Student: The target is a YopX domain-containing protein, possibly just one domain of it. Where does the binder sit?

Target: MKTVVLYKWENLQAVEGWHARKGFSFEYCGEYGIIDCCEGKEYVLPEGYELSETIFGETAIFDNEGYYCFIEDHRGLPLLRSTRNDGIVIKEVA

Starting 92-residue minibinder: GPSFESEEEFEEYLKKKREINIKKIELLIEIMEEAAEEGKINKEEAERVIREVRGFLEKGLVKDAMRELANFAYRHRKVFDPYKGVVQKVPQ

A model of the two together, with the target as the first chain:
């Protein structure tokens, strides 16, 4: 069973209209951030997904087809989604 | 992480980061072209990805270009992982 720990990562404070939303990394979480309650908690990484490093040195999760995943808020739970799939709500380790 | 005292300082940081990322994109494209010529990756697939990436660059969408390259390089990581050091050091 593979797991990941979600970390708050402060995005750079935006000039005007940018408010930091904490996430894995600027690239991984984008400008939209992630669920505030997830920081420091351990989640089960779905089968075939992999926590790795991009060619550019960024920490990222790739889905089972090798596509970069975003973390999104799904009713207060972290959802891993790529441009290629609908996403999977990841479960906190019991 | 970095902190900034002014809007101008933050924008300067973003501009420099963008320029570096464009150079990394161009280097990775060269690596992809060589790998395709050597038969290590499918040439038609590489050409399609490069066209898409250059299309993003023409629109100023550097992050979208990097995402497409990150996806491609990951799917072919046995070929591209040896180049991580070279790509990541541009220009340090």
């Amino acid at each position: 069973m593979k797991t990941v720990v979600l970390y708050k990562w402060e995005n750079l404070q935006a000039v005007e209209g940018w408010h930091a939303r904490k996430g894995f990394s600027f690239e991984y979480c984008g400008e939209y951030g992630i669920i505030d309650c997830c920081e420091g908690k351990e989640y089960v990484l779905p089968e075939g997904y992999e926590l790795s490093e991009t060619i550019f040195g960024e920490t990222a999760i790739f889905d089972n087809e090798g596509y970069y995943c975003f973390i999104e808020d799904h009713r207060g739970l972290p959802l891993l989604r790529s441009t290629r799939n609908d996403g999977i709500v990841i479960k906190e380790v019991a | 992480g970095p902190s900034f005292e002014s809007e101008e300082e933050f924008e300067e940081y973003l501009k420099k980061k963008r320029e570096i990322n464009i150079k990394k994109i161009e280097l990775l494209i060269e690596i992809m072209e060589e790998a395709a010529e050597e038969g290590k990756i499918n040439k038609e697939e590489a050409e399609r990805v490069i066209r898409e990436v250059r299309g993003f660059l023409e629109k100023g969408l550097v992050k979208d270009a990097m995402r497409e390259l990150a996806n491609f390089a990951y799917r072919h990581r046995k070929v591209f992982d040896p180049y991580k050091g070279v790509v990541q050091k541009v220009p340090q």

Tutor: Mainly around the target's Ile55 and Phe56, two hydrophobic loop residues contacted by binder helices 1, 3 and 4. Helix 3 also reaches target Phe62, Tyr67, Tyr68 and Phe70. All structures and outcomes here are computed predictions, with nothing measured in an assay.

Student: What happens if we mutate binder Lys24 to Tyr and Val87 to Ser?

Tutor: Predicted binding is sharply reduced, and no reliable pose emerges. Both original residues touch target Phe56, and Val87 also meets Ile55. Polar serine may cover that patch poorly, though tyrosine could also be responsible.

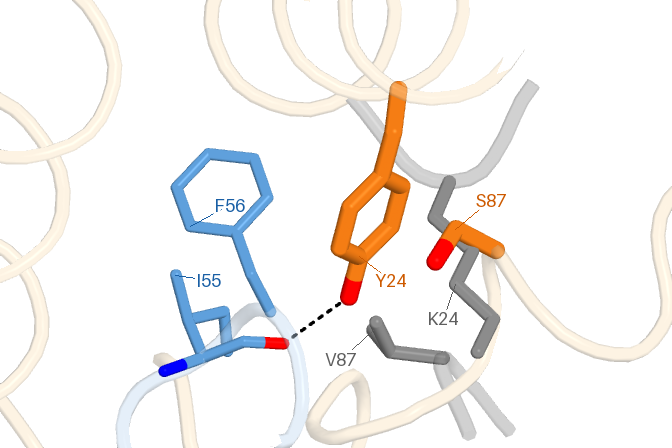
Lys24 to Tyr and Val87 to Ser near target Ile55 and Phe56, with old side chains gray, new ones orange and target residues blue. Only one of the repeated predictions is pictured each time, with dashes for its possible hydrogen bonds; only those that persist from model to model count as bonds in the text.

Student: How about Gly1 to Ser with Tyr13 to Phe?

Tutor: The modelled interface improves, making this variant the current lead. The pose shifts, but neither position touches the target consistently before or after, so their contacts don't explain the gain.

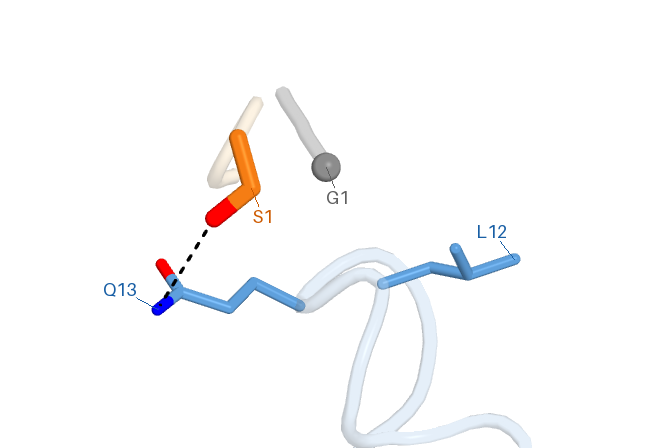
Gly1 to Ser, with target Leu12 and Gln13.

Student: On that lead, what about Glu7 to Trp, Leu69 to Arg and Ala70 to Ile?

Tutor: The modelled interface deteriorates badly, leaving the pose uncertain. In helix 3 of the lead, Leu69 rests on target Phe56 and Ala70 on Thr54, while Glu7 has no steady partner. Added charge and bulk may not fit there.

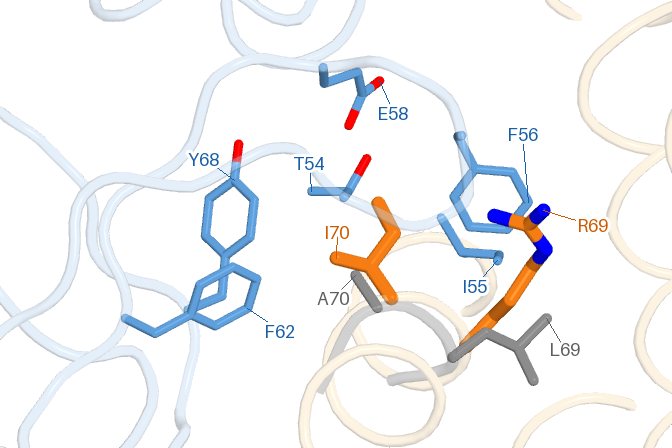
Ala70 to Ile and Leu69 to Arg, laid onto the earlier pose near target Thr54, Ile55 and Phe56.

Student: And Arg18 to Lys with Leu69 to Arg?

Tutor: Predicted binding is again greatly reduced, without a dependable pose. The Arg18 mutation is conservative and removes no steady target contact, so suspicion falls on Arg69. Burying a charge against target Phe56 would be costly.

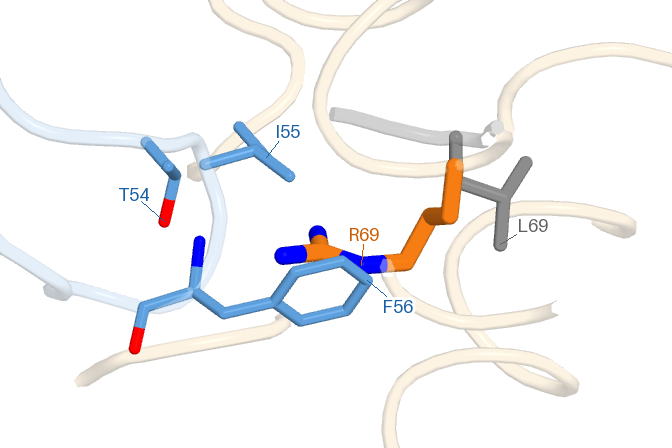
Leu69 to Arg, laid onto the earlier pose beside target Thr54, Ile55 and Phe56.

Student: What do Pro2 to Leu and Leu28 to Arg do?

Tutor: They leave predicted binding severely reduced and the binder's placement unclear. Pro2 has no regular partner, but Leu28, in helix 1, covers target Ile55 and Phe56. Arginine probably suits that greasy surface poorly.

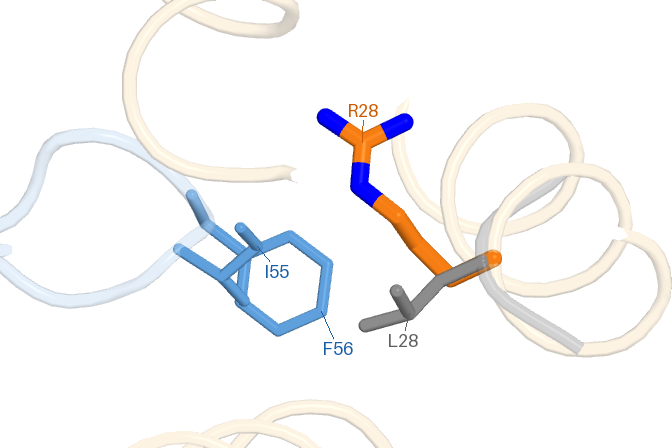
Leu28 to Arg, laid onto the earlier pose beside target Ile55 and Phe56.

Student: Suppose we mutate Ser3 to Gly, Lys24 to Leu and Lys84 to Pro.

Tutor: The modelled interface deteriorates sharply, with no trustworthy pose. In the lead, Lys84 forms a salt bridge and a backbone hydrogen bond with target Glu53 and leans on Ile55. Proline lacks the charge and could disrupt helix 4, although Lys24's contact with target Phe56 is also at stake.

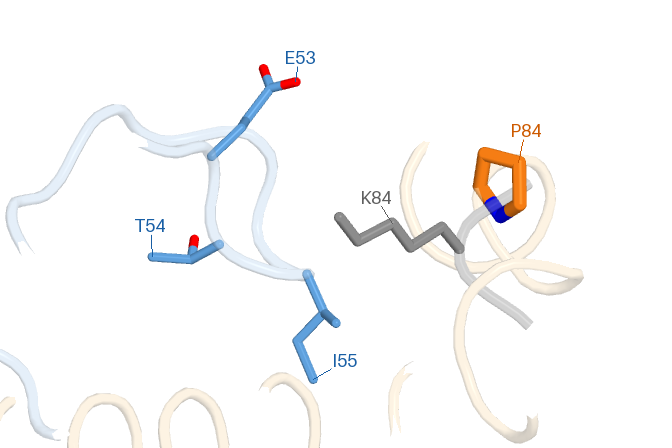
Lys84 to Pro, with target Glu53, Thr54 and Ile55.

Student: What about Phe10 to Tyr, Leu14 to Ala and Lys24 to Phe?

Tutor: Predicted binding is much reduced. Phe24 reaches target Ile55 as well as Phe56, but the binder shifts and position 10 leaves target Val15 and Phe24. Also lost are the Lys84 salt bridge, Arg67's contact with target Phe70 and Val87's with Ile55. One added hydrophobic contact apparently cannot compensate.

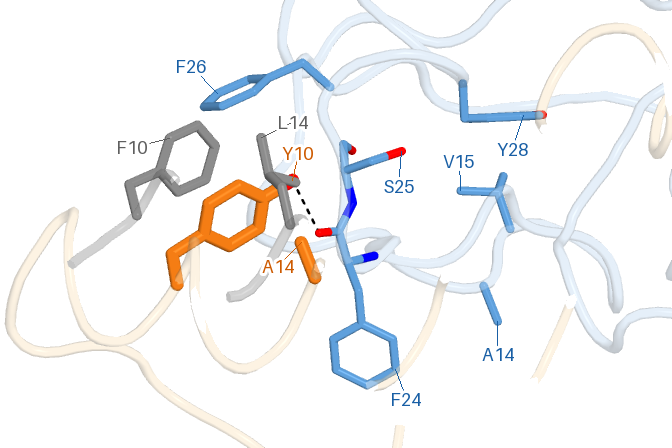
Phe10 to Tyr and Leu14 to Ala, near target Val15, Phe24 and Tyr28.

Student: And Leu14 to Gln with Asn21 to Thr?

Tutor: The modelled interface deteriorates. Neither original residue has a steady target partner. In the shifted pose, Gln14 meets target Trp18 and Ala70 gains Phe56, while Arg67 loses target Tyr68. That exchange offers no clear explanation.

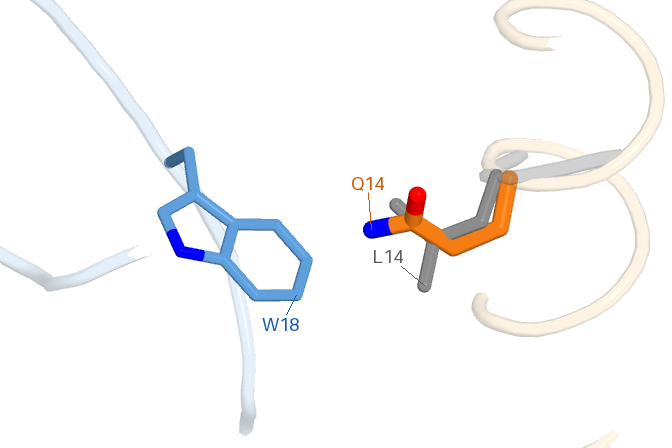
Leu14 to Gln beside target Trp18, with the old binder laid onto the new pose.

Student: How do Phe10 to Pro and Leu28 to Thr fare?

Tutor: Predicted binding is reduced, despite a new hydrogen bond from Gln88 to target Glu53. Pro10 loses target Val15 and Phe24, and Thr28 only grazes Ile55 and Phe56. Threonine seems too short to replace leucine, and proline may disturb helix 1.

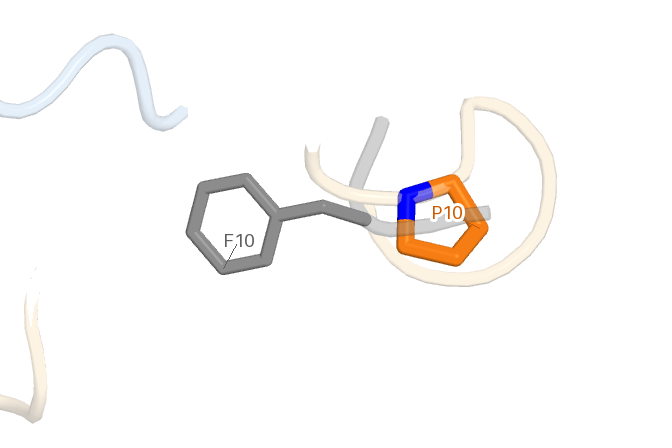
Phe10 to Pro, with the old binder laid onto the new pose and no target residue close enough to draw.

Student: What follows from Lys17 to Gln and Tyr74 to Ala?

Tutor: The modelled interface deteriorates heavily. Tyr74 lies against target Phe62 and Gly66, whereas alanine keeps only Phe62, so the missing ring may matter. The pose also moves, with previously unengaged position 17 brushing target Tyr32.

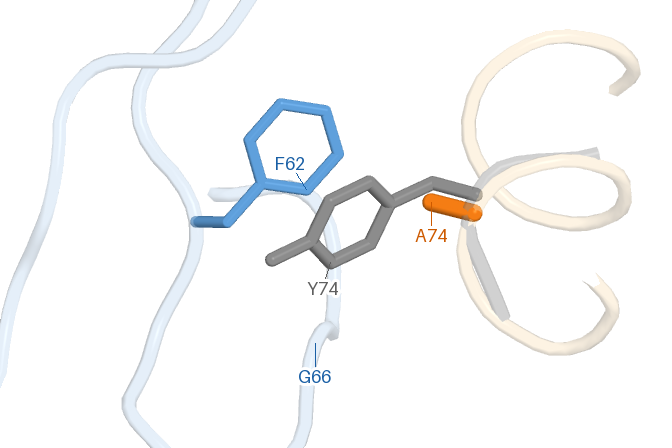
Tyr74 to Ala near target Phe62 and Gly66, with the old binder laid onto the new pose.

Student: And Lys63 to Tyr with Tyr74 to Phe?

Tutor: Predicted binding is strongly reduced here too. Phe74 retains target Phe62 and Gly66, while position 63 goes from skimming target Glu27 to lying on Tyr32 in a shifted pose. Position 74 may prefer a polar ring, or Tyr63 may displace the binder.

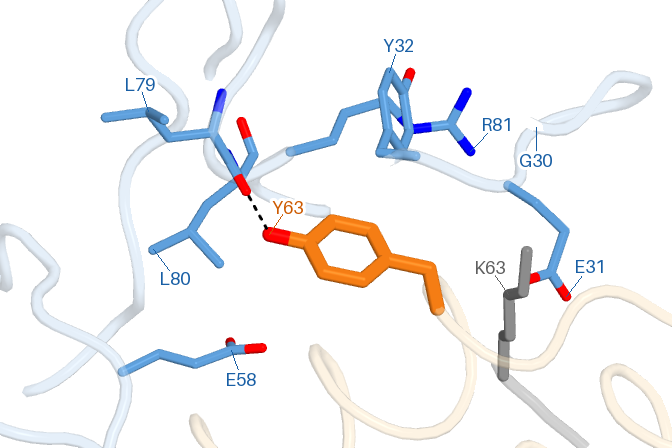
Lys63 to Tyr, near target Tyr32, Glu58 and Arg81.

Student: What about Asn21 to Phe, Arg75 to Tyr and Val87 to Trp?

Tutor: The modelled interface deteriorates drastically, and the pose is unresolved. In the lead, Arg75 touches target Gly66 and Val87 fits against Ile55 and Phe56. Tryptophan could crowd that spot, but three new rings arrive together.

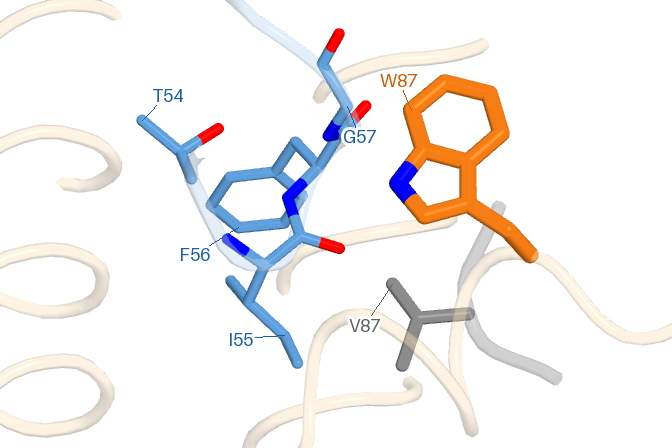
Val87 to Trp, laid onto the earlier pose near target Ile55, Phe56 and Gly57.

Student: And Leu69 to Ile, Tyr83 to Met and Lys84 to His?

Tutor: Predicted binding is greatly reduced, with no convincing pose. Histidine, shorter and mostly neutral, is unlikely to keep the salt bridge to target Glu53. Isoleucine branches closer to the backbone than leucine and may fit target Phe56 less well. Tyr83 only skims target Ile55 in the lead.

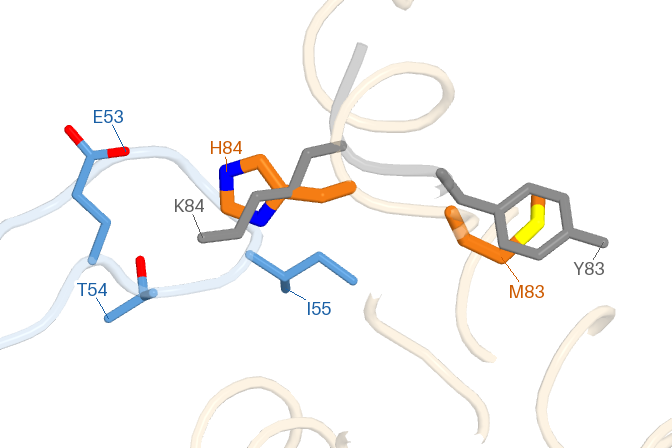
Lys84 to His and Tyr83 to Met, with target Glu53, Thr54 and Ile55.

Student: How about Asn21 to Phe with Lys24 to Arg?

Tutor: The modelled interface deteriorates substantially. Yet Phe21 newly touches target Phe56, and Arg24 keeps lysine's contact there while adding a hydrogen bond to its backbone. The pose shifts, and these contacts don't account for the loss.

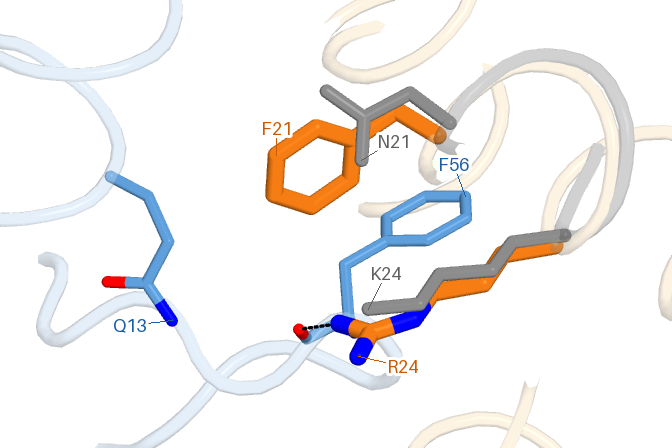
Asn21 to Phe and Lys24 to Arg near target Gln13 and Phe56, with the old binder laid onto the new pose.

Student: What do Asn71 to Ser and Phe80 to Leu give?

Tutor: Predicted binding is improved, and this becomes the current lead. Like asparagine, Ser71 touches target Tyr67 and hydrogen-bonds to the Tyr68 backbone. Position 80 still just grazes target Ile55. Smaller side chains may allow better seating, but the contacts don't show it: Lys84 loses its backbone hydrogen bond, and binder Arg48 approaches the like-charged target Arg84.

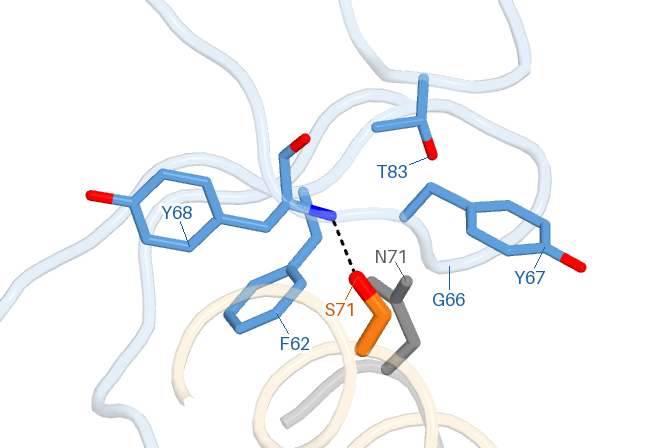
Asn71 to Ser, near target Gly66, Tyr67 and Tyr68.

Student: From there, what about Phe10 to Leu and Met66 to Ala?

Tutor: Predicted binding is essentially unchanged, so the lead stays. Position 10 has no steady contact in either design, and Ala66 still touches target Phe56, suggesting methionine's length is dispensable. The two arginines also move apart.

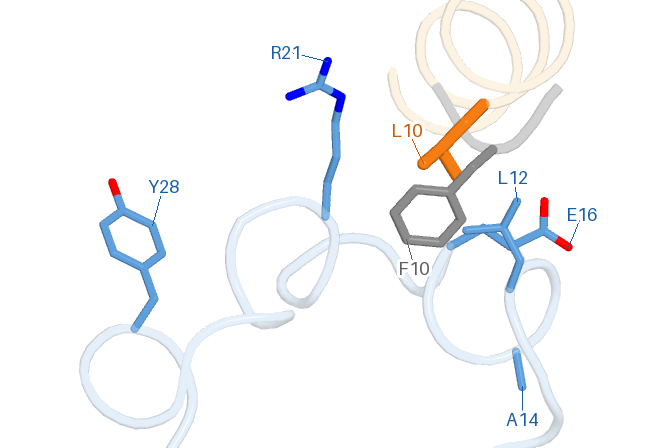
Phe10 to Leu, near target Leu12, Arg21 and Tyr28.

Student: And Leu69 to Trp with Gln88 to Phe?

Tutor: The modelled interface deteriorates steeply. Both rings touch target Phe56, but Phe88 cannot make glutamine's hydrogen bond to the target Ile55 backbone. Binder Val87 loses Phe56 as Ile25 gains it, suggesting the added bulk rearranges the packing.

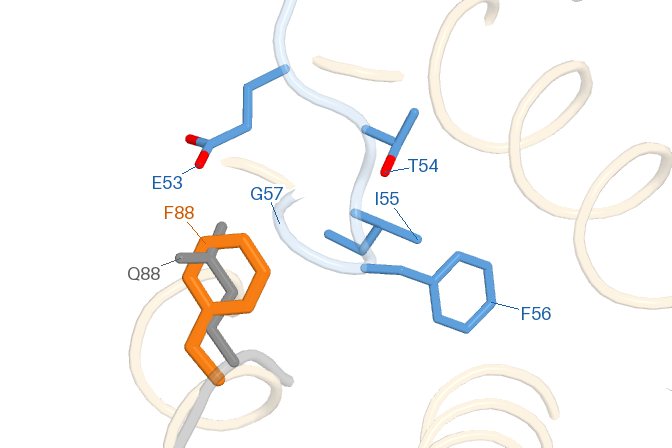
Gln88 to Phe near target Ile55, Phe56 and Gly57, with the old binder laid onto the new pose.

Student: What about Lys63 to Arg with Gln88 to Thr?

Tutor: Predicted binding stays about level, and the lead is retained. Thr88 keeps target Phe56 but loses Gly57 and the hydrogen bond, while Val87 loses Ile55. Position 63 goes from brushing target Glu16 and Glu58 to resting on Glu27. Either that bond is dispensable or the shifted pose compensates.

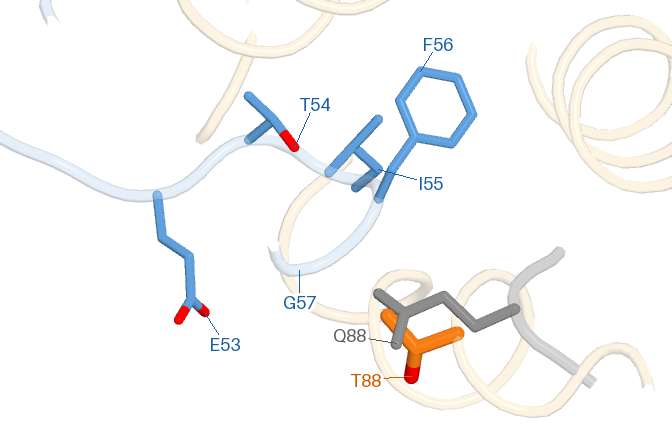
Gln88 to Thr, near target Ile55, Phe56 and Gly57.

Student: And Lys63 to Arg, Arg67 to Ala and Tyr74 to His?

Tutor: The modelled interface improves, giving a new lead. Arg63 now lies on target Phe70, Ala67 retains Tyr68 and Phe70, and His74 keeps Phe62 and Gly66. Binder Ala70 gains target Tyr68, though Val87 loses Ile55. Trimming position 67 may let helix 3 settle against these rings, but no mutation can be credited alone.

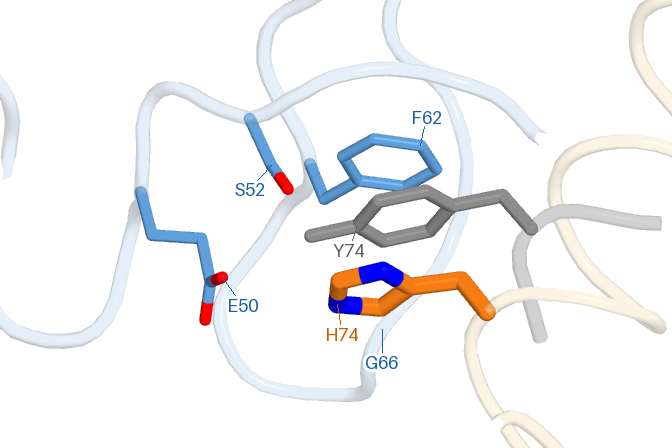
Tyr74 to His, with target Glu50, Ser52, Phe62 and Gly66.

Student: Which design is best overall?

Tutor: That one, carrying Ser1, Phe13, Arg63, Ala67, Ser71, His74 and Leu80. Its predicted binding is greatly improved over the start, and its modelled interface is confident.

Final sequence: SPSFESEEEFEEFLKKKREINIKKIELLIEIMEEAAEEGKINKEEAERVIREVRGFLEKGLVRDAMAELASFAHRHRKVLDPYKGVVQKVPQ

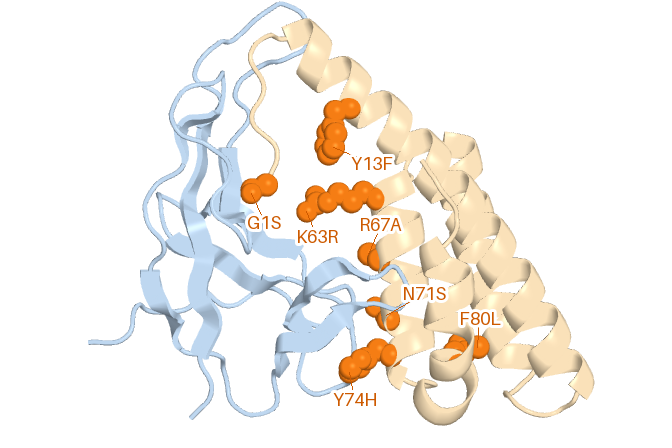
The final complex, with target pale blue, binder pale orange and side chains that differ from the start as orange spheres.

Student: So what does this target want from a binder?

Tutor: The predictions favor a close hydrophobic fit around target Ile55 and Phe56, from binder Leu28, Leu69 and Val87 alongside Lys24. They favor keeping Lys84 paired with target Glu53, while Gln88's hydrogen bond looks less essential.

Against the target's aromatic residues, they favor small side chains at binder positions 67, 70 and 71, arginine at 63 and a polar ring at 74. At the edge, binder Phe4, Glu7 and Phe10 cover target Val15, Trp18 and Ile34 between them.

They suggest avoiding charge at binder positions 28 and 69, replacement of Lys24 or Lys84, proline within helices and extra bulk around target Phe56. Since every variant combines mutations, each of these preferences remains an inference.